# Point mutations in a nanobody designed against a VPS34 homolog

The target is the PI3K/PI4K catalytic domain of the probable phosphatidylinositol 3-kinase VPS34 homolog from Encephalitozoon cuniculi.

Target sequence: IFPEIEIFPSSTFPILVPLRTDRGVSRIIYKKGDDLTRDLFVLETIRYMSRLMGVDLVTYKVIPLSRKEGIVEVVDGIDFTRIRSRKDLEMYIEEDRDPRHQESFEKRKVFVSTLCGYSVACYVMGIGDRNPGNMMVTRDGKFFHIDFSHVFGRDPKPISSRITIARPIRDYLVNDELIYQDFLARSGEAFLQIRRSCRKIFVLWCILAQNRIFQFDLNEIIPFAQARLRMEMSEQRALELFEKEIRGAVGSLK

Starting nanobody, numbered sequentially along the chain: EVQLVESGGGLVQPGGSLRLSCAASGFTFFSSVFSWVRQAPGKGLEWIGRILYVGGTVYNPSLKSLVTISRDNSKNTLYLQMNSLRAEDTATYYCAKENLGGFSPNYLDRLDYWGQGTTVTVSS

Predicted complex (target, then binder):
């Protein structure tokens, strides 16, 4: 069943295991040294946010085997250690060989929409430790994050937590004002959709917290999310402040 | 239920200025994206420009020096300021709401709700 096993060089030394199934080859990663119950909690929340936003956000299966190890489904895609420039990104998401152009916009639409959705999800949950290896794109152009070890503001770098946009993405967005405006408008729409539905998310968290494998304190994470959503303000003011945050993330080229 | 109503059109002399208004109702104005579009008699639609909910604008390069788009979220109103008008600017002017589901590089393909239009005639 396991003709090839690869060990990734990382601080936890994950092991890639190909699995042959009746539907083809699937890949899993065995991870040791990580508590994957946090990843599971975040991924369940993102699946729900995906429905609330109306944006198809990629998630993956996680099976915690203990507090120190588990199994992670591999989603086929490329990470931003390999997409190093705007040109690299454009070649990956703008490629279209059809002269009639219908397919040329689908990957870009999918990429910008999923980038917006994930940016809002990460902002609301304070997902930190974002680096090029934790951000990925599928062959269909869907942007997604992996490795949710640091959430709700628990980042080893105390300042890093609001919104992180990879440099090739920032360069891509600022190169075309139409794309940048689309990103801003869609991010704002996703933010408002989540803000209007935040009680549904908090109910989900209450249900998840009844499962004792999750070690999140509702008295910590709900106020964190409420602060990020600016629930003390009008919708219009909250949107204005969110846009300032996302514009700041794009403008942080340094 | 969605309504966009243009006003402020009329006759203006060459070299003059005119400000068009678009009153919006039936949807959330402050989070919506809008365009102005014009159609000269016997001609196709010409996109003028686009405005985001926080005021960022993009203009048709051929019209950029002649027009300014603004919005007042407190009044649910969109504006088109036109200066140094010429006879070729004679047209029916529309405001239109963008459907954020579209990604076409053709700005006209993004617009799903249109006003009735207001006619501007530039003539001495």
């Amino acid at each position: 069943i396991f003709p090839e096993i690869e060990i990734f060089p990382s601080s936890t030394f994950p092991i890639l295991v190909p699995l042959r199934t009746d539907r083809g080859v699937s890949r899993i990663i065995y991870k040791k040294g990580d508590d994957l119950t946090r990843d599971l909690f975040v991924l369940e929340t993102i699946r729900y946010m995906s429905r609330l936003m109306g944006v198809d956000l990629v998630t993956y299966k996680v099976i915690p085997l203990s507090r120190k190890e588990g199994i992670v489904e591999v989603v086929d895609g490329i990470d931003f250690t390999r997409i190093r420039s705007r040109k690299d990104l454009e070649m990956y998401i703008e490629e279209d060989r059809d002269p009639r152009h219908q397919e040329s916009f689908e990957k870009r639409k999918v990429f910008v929409s999923t980038l917006c959705g994930y940016s809002v999800a990460c902002y609301v949950m304070g997902i930190g430790d974002r680096n090029p290896g934790n951000m990925m794109v599928t062959r269909d152009g869907k942007f997604f994050h992996i490795d949710f070890s640091h959430v709700f503001g628990r980042d080893p770098k105390p300042i890093s937590s609001r919104i992180t946009i990879a440099r090739p993405i920032r360069d891509y967005l600022v190169n075309d004002e139409l794309i940048y405006q689309d990103f801003l408008a869609r991010s704002g729409e996703a933010f408002l959709q989540i803000r209007r539905s935040c009680r549904k998310i908090f109910v989900l968290w209450c249900i998840l917290a009844q499962n004792r494998i999750f070690q999140f304190d509702l008295n910590e994470i709900i106020p964190f999310a409420q602060a990020r959503l600016r629930m003390e303000m009008s919708e219009q003011r909250a949107l204005e402040l969110f846009e300032k945050e996302i514009r700041g993330a794009v403008g942080s080229l340094k | 239920e969605v309504q966009l109503v243009e006003s402020g059109g009329g006759l203006v002399q060459p070299g003059g200025s005119l400000r068009l208004s678009c009153a919006a109702s039936g949807f959330t104005f402050f989070s919506s994206v809008f365009s102005w579009v014009r159609q000269a008699p016997g001609k196709g639609l010409e996109w003028i420009g686009r405005i985001l909910y926080v005021g960022g604008t993009v203009y048709n390069p051929s019209l950029k020096s002649l027009v300014t788009i603004s919005r007042d979220n407190s009044k649910n109103t969109l504006y088109l300021q036109m200066n140094s008008l010429r006879a070729e600017d004679t047209a029916t002017y529309y405001c239109a709401k963008e459907n954020l589901g579209g990604f076409s590089p053709n700005y006209l393909d993004r617009l799903d709700y249109w006003g009735q239009g207001t006619t501007v005639t530039v003539s001495s």

Every structure and effect described here comes from computational prediction, with no laboratory measurement behind it.

Variant 1. Gly102Asn adds a polar side chain in the binder's CDR3, where the glycine backbone hydrogen-bonds to target Arg186. With this mutation, the complex is predicted to be more stable, and Asn102 is carried forward. The asparagine has no lasting contact with the target. Binder Leu100 shifts from target Ala185 to Glu189, and binder Phe103 leaves target Arg108, so the benefit may come indirectly from a rearranged loop.

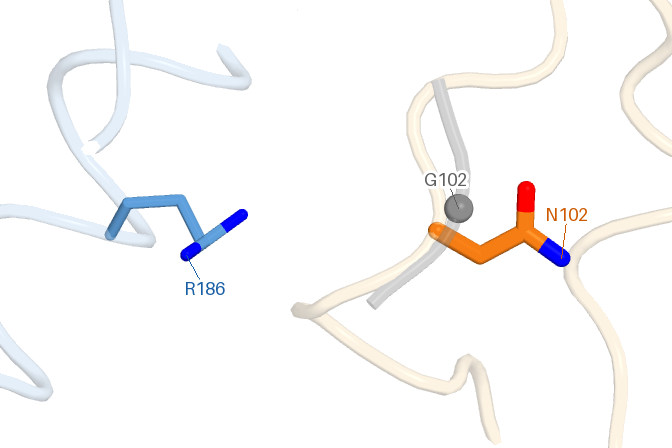
Gly102Asn beside target Arg186, with the old residue in gray, the new side chain in orange and the target in blue. These views use one predicted model apiece and draw its polar contacts as dashes; a bond that most other predictions lack is treated as absent in the text.

Variant 2. Phe30Pro replaces a CDR1 aromatic ring that rests against target Glu235, Gln236 and Leu239. Carrying it, the binder is predicted to bind far worse than the best design so far, and Phe30 stays. No reliable bound arrangement emerges, so new contacts cannot be assigned. Proline removes a large packing surface and constrains the backbone, and either could contribute.

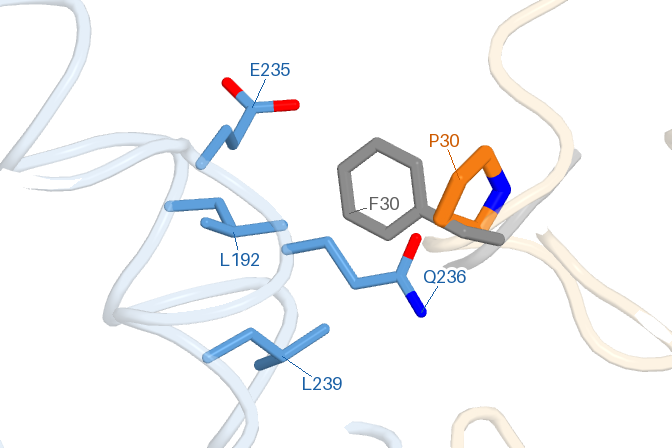
Phe30Pro with target Leu192, Glu235, Gln236 and Leu239.

Variant 3. Val58Leu lengthens a CDR2 side chain that lies against target Glu177 and Gln181. The change is computed to be strongly affinity-enhancing and is kept. Leu58 contacts target Glu177 and Leu178, while binder Phe30 gains target Leu192 and binder Phe103 gains target Ser113. The extra reach probably provides a leucine-to-leucine hydrophobic contact and may seat the whole binder more snugly.

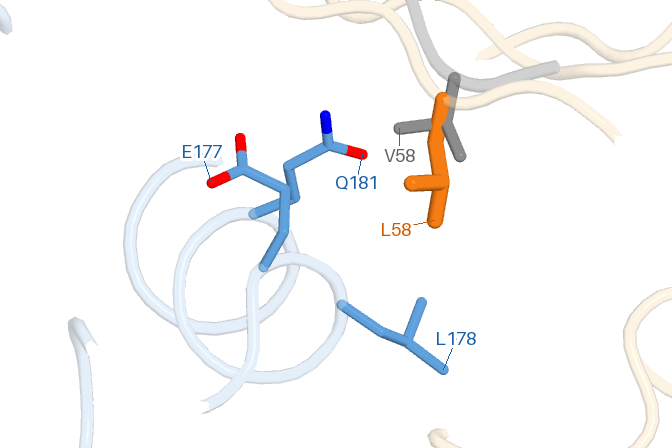
Val58Leu with target Glu177, Leu178 and Gln181.

Variant 4. Gly56Asn alters a CDR2 residue that only grazes target Gln181. Applied to the best design so far, it is predicted to be binding-neutral and is not kept. Asn56 packs against target Gln181 and hydrogen-bonds to target Arg247. The new bond may only repay the cost of removing water from the polar groups.

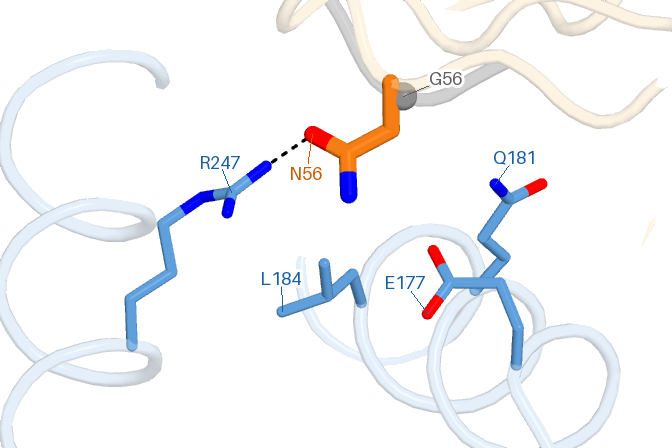
Gly56Asn with target Glu177, Gln181, Leu184 and Arg247.

Variant 5. Arg50Leu replaces a CDR2 arginine that contacts target Leu178, hydrogen-bonds to target Gln181 and forms a salt bridge with target Asp182. Introducing it is expected to lower binding sharply, so Arg50 remains. Leu50 makes no consistent target contact, and the binder also loses the Thr57 backbone bond to target Gln181 and the Phe103 contact with target Ser113. New contacts by binder Leu52, Val54 and Leu100 do not compensate, suggesting that the position depends on arginine's reach and charge.

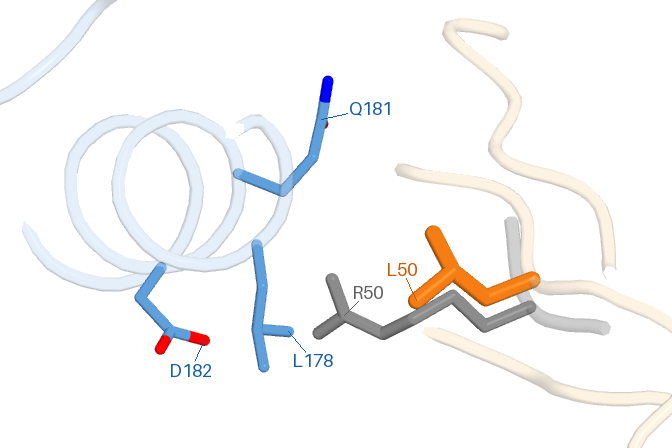
Arg50Leu with target Leu178, Gln181 and Asp182.

Variant 6. Val54Glu puts an acidic side chain in CDR2, where valine lies against target Glu243. If the binder acquires it, the modelled complex is less stable, and the mutation is dropped. Glu54 still touches target Glu243, bringing two negative charges together, and binder Phe30 loses target Leu192. Charge repulsion is the likely cause.

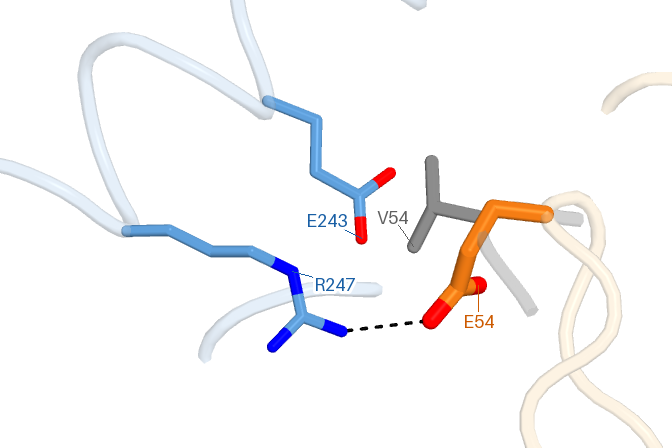
Val54Glu with target Glu243 and Arg247.

Variant 7. Ser104Pro changes a CDR3 serine in marginal contact with target Phe105. With proline here, predicted binding is weaker than in the best design so far, and the serine stays. Pro104 packs against target Phe105 and the binder's Leu100 backbone bonds to target Arg186, but binder Phe103 loses target Ser113. The contacts do not clearly explain the decline, although proline may restrict the loop unfavorably.

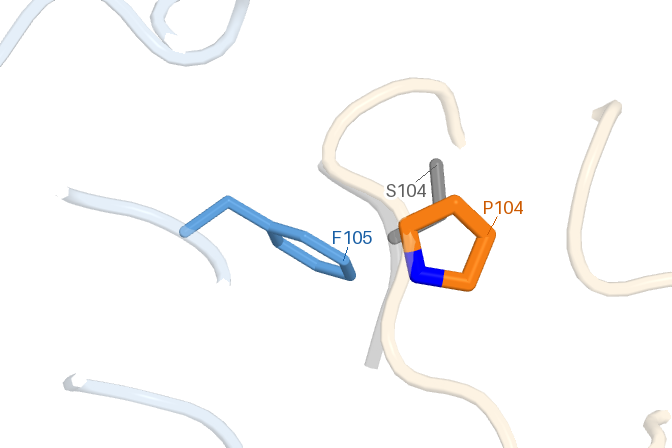
Ser104Pro with target Phe105.

Variant 8. Leu58Phe places an aromatic ring at the CDR2 position that contacts target Glu177 and Leu178. The change is computed to be affinity-reducing, and Leu58 is retained. Phe58 keeps target Glu177 but not Leu178. Since valine also misses that partner, leucine's advantage appears to lie in its shape, which added bulk does not reproduce.

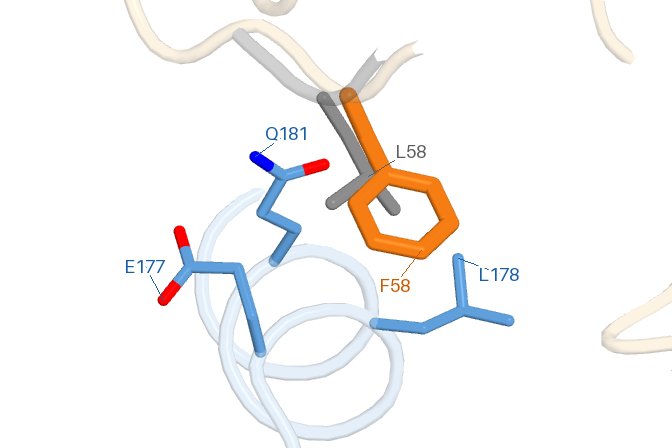
Leu58Phe with target Glu177, Leu178 and Gln181.

Variant 9. Val54Ala shortens the CDR2 side chain resting on target Glu243. In the prediction it neither favors nor disfavors binding, and Val54 stays. Ala54 only brushes target Glu243, while binder Leu52 gains target Leu184 and binder Phe103 gains target Phe105. Valine's packing seems dispensable or easily offset, consistent with charge being the problem for glutamate.

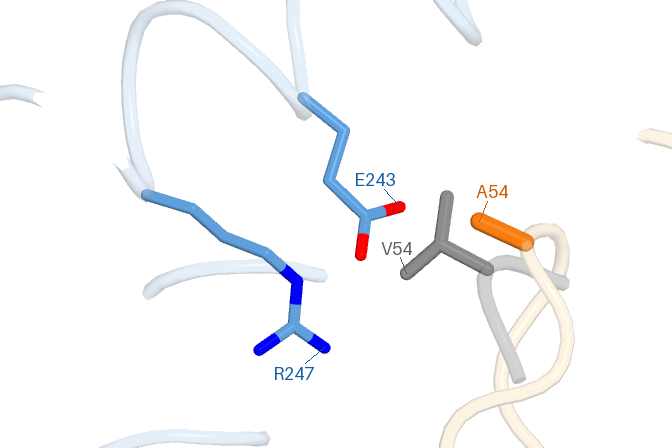
Val54Ala with target Glu243 and Arg247.

Variant 10. Tyr53Thr exchanges a CDR2 ring, which at this stage contacts target Leu239, for a small polar side chain. Introducing it is expected to leave binding about the same, and it is not adopted. Thr53 still touches target Leu239 and adds a hydrogen bond to target Glu243. The aromatic ring therefore appears replaceable.

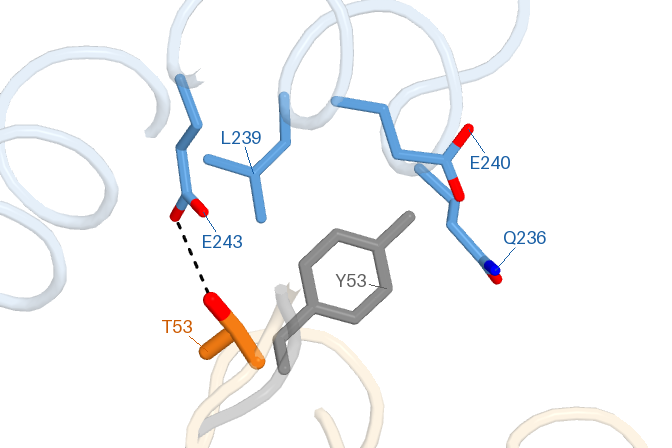
Tyr53Thr with target Gln236, Leu239, Glu240 and Glu243.

Variant 11. Pro105Trp greatly enlarges a CDR3 residue that sits against target Phe105. With this mutation, the complex is predicted to be about as stable as before, and the proline remains. Trp105 hydrogen-bonds to the backbone of target Ser104 and contacts target Arg108, Leu178 and Ile179, while the binder's own Ser104 settles against target Phe105. The broader contact brings no net gain, perhaps because it is offset by losing proline's rigidity.

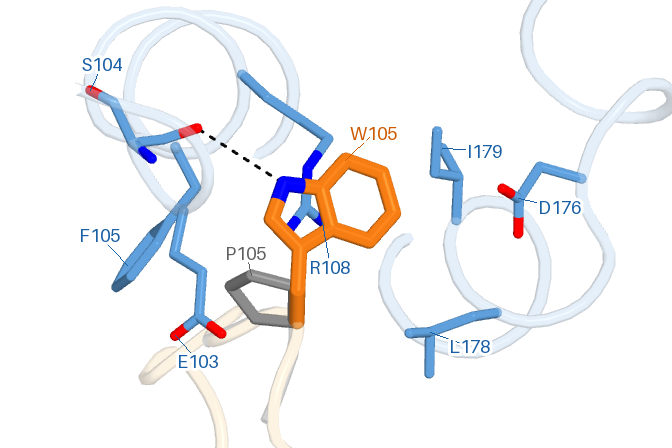
Pro105Trp with nearby target residues including Ser104, Phe105, Arg108, Leu178 and Ile179.

Variant 12. Phe30Val substitutes a smaller hydrophobic residue for the CDR1 ring, which now spans target Leu192, Glu235, Gln236 and Leu239. Carrying it, the binder is modelled to bind much worse than the best design so far, so it is set aside. Val30 reaches only target Gln236 and Leu239, although binder Thr28 gains packing and a hydrogen bond with target Arg196. Together with the proline result, this suggests that the site needs the broad surface of phenylalanine.

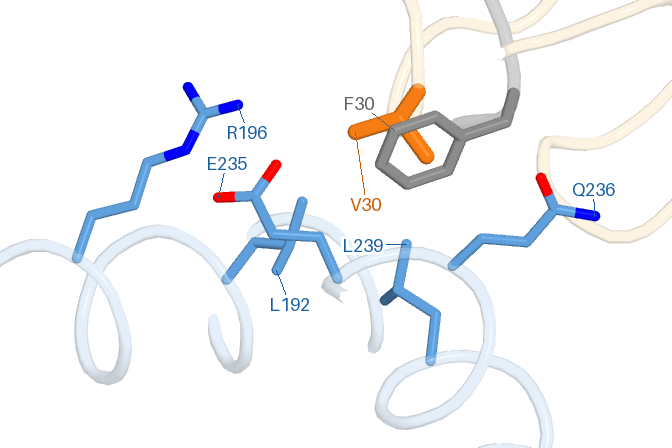
Phe30Val with target Leu192, Arg196, Glu235, Gln236 and Leu239.

Variant 13. Leu52Asn swaps a CDR2 leucine packed against target Gln181 for a polar residue of similar size. The change is predicted to reduce affinity and is not kept. Asn52 hydrogen-bonds to target Gln181, and binder Leu58 now touches that residue too, but binder Thr57 loses its backbone bond to it. One hydrogen bond appears to be traded for another while leucine's nonpolar packing is lost.

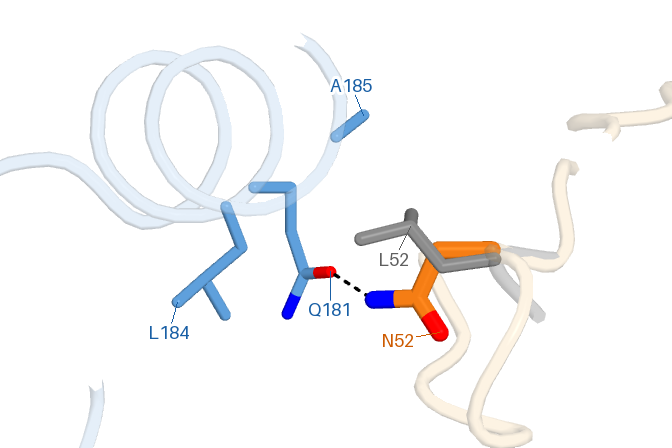
Leu52Asn with target Gln181, Leu184 and Ala185.

Variant 14. Leu100Asn makes the same substitution in CDR3, where leucine at this stage contacts target Ala185 and Glu189. Applied to the best design so far, it is computed to disfavor binding strongly, and Leu100 stays. Asn100 only skims target Arg186 and Glu189. Binder Glu98 moves away from the like-charged target Asp182 and binder Leu52 gains target Leu184, but binder Phe103 loses target Ser113. Leucine's hydrophobic surface probably helps hold CDR3 against the target helix.

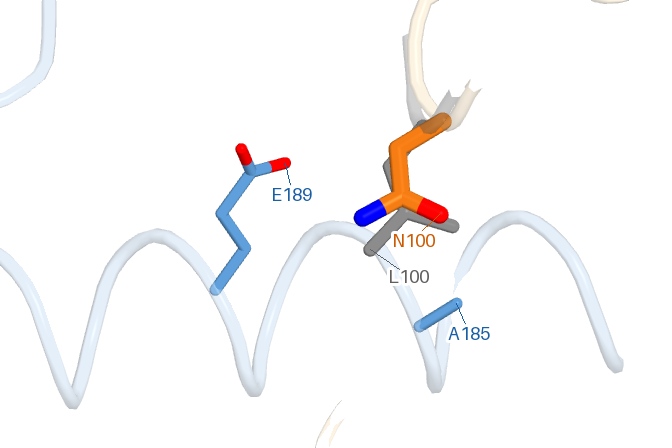
Leu100Asn with target Ala185 and Glu189.

Variant 15. Tyr53Gln replaces the CDR2 ring lying on target Leu239 with a flexible amide side chain. Introducing it is expected to raise binding, and it is carried forward. Gln53 keeps target Leu239, packs against target Ala185 and hydrogen-bonds to that residue's backbone. Binder Leu52, Val54 and framework Asn73 gain target Leu184, Glu240 and Gln236, respectively, while binder Phe103 loses target Ser113. Longer than threonine and slimmer than tyrosine, glutamine may reach the target backbone while letting CDR2 settle closer.

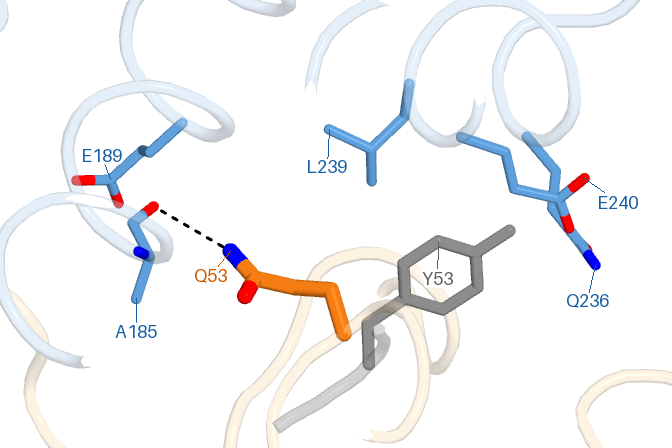
Tyr53Gln with target Ala185, Glu189, Gln236, Leu239 and Glu240.

Variant 16. Leu52Thr shortens the CDR2 residue that now contacts target Gln181 and Leu184. If the binder acquires it, the complex is predicted to be less stable, so Leu52 is retained. Thr52 touches only target Gln181. Binder Val54 and Asn73 lose target Glu240 and Gln236, respectively, although binder Phe103 regains target Ser113. As with asparagine, a more polar side chain seems a poor substitute for leucine's packing.

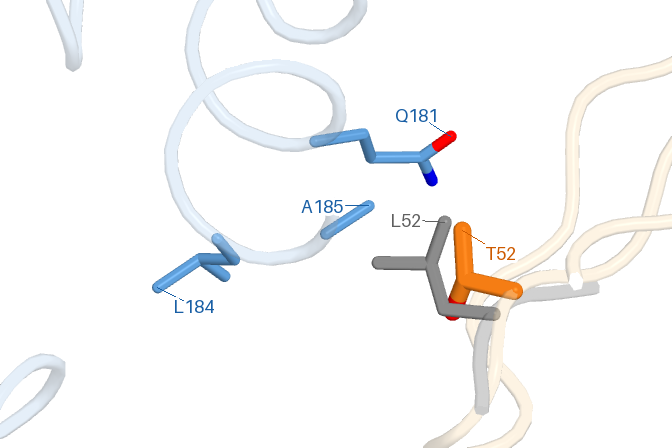
Leu52Thr with target Gln181, Leu184 and Ala185.

The best design overall is variant 15, which combines Tyr53Gln, Val58Leu and Gly102Asn. It is predicted to bind far better than the starting nanobody, and its interface is modelled with confidence.

Final sequence: EVQLVESGGGLVQPGGSLRLSCAASGFTFFSSVFSWVRQAPGKGLEWIGRILQVGGTLYNPSLKSLVTISRDNSKNTLYLQMNSLRAEDTATYYCAKENLGNFSPNYLDRLDYWGQGTTVTVSS

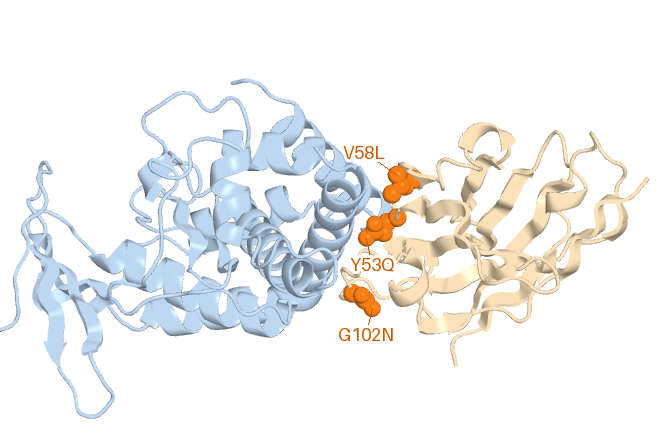
The final complex, with the target in pale blue, the binder in pale orange and the side chains from Tyr53Gln, Val58Leu and Gly102Asn as orange spheres.

Against this helical surface, the predictions favor a binder with three anchors. These are a large aromatic residue at position 30 facing target Leu192 and Leu239, an arginine at 50 engaging target Gln181 and Asp182, and a hydrophobic leucine at 100 beside target Glu189. Around them, the predictions favor leucine at 58 to reach target Leu178, leucine at 52 over target Gln181 and Leu184, glutamine at 53 to bond with the backbone of target Ala185, and asparagine over glycine at 102. Binder Phe103, Tyr107 and Arg110 also line the interface, the last in a salt bridge with target Asp182, but no variant tests them.

The predictions disfavor shrinking the anchors or making the hydrophobic ones polar, as well as a small polar residue at binder position 52, a negative charge at 54, phenylalanine at 58 and proline at 104. Binder positions 56 and 105 tolerate the larger side chains tried, but the added contacts there bring no predicted gain in binding.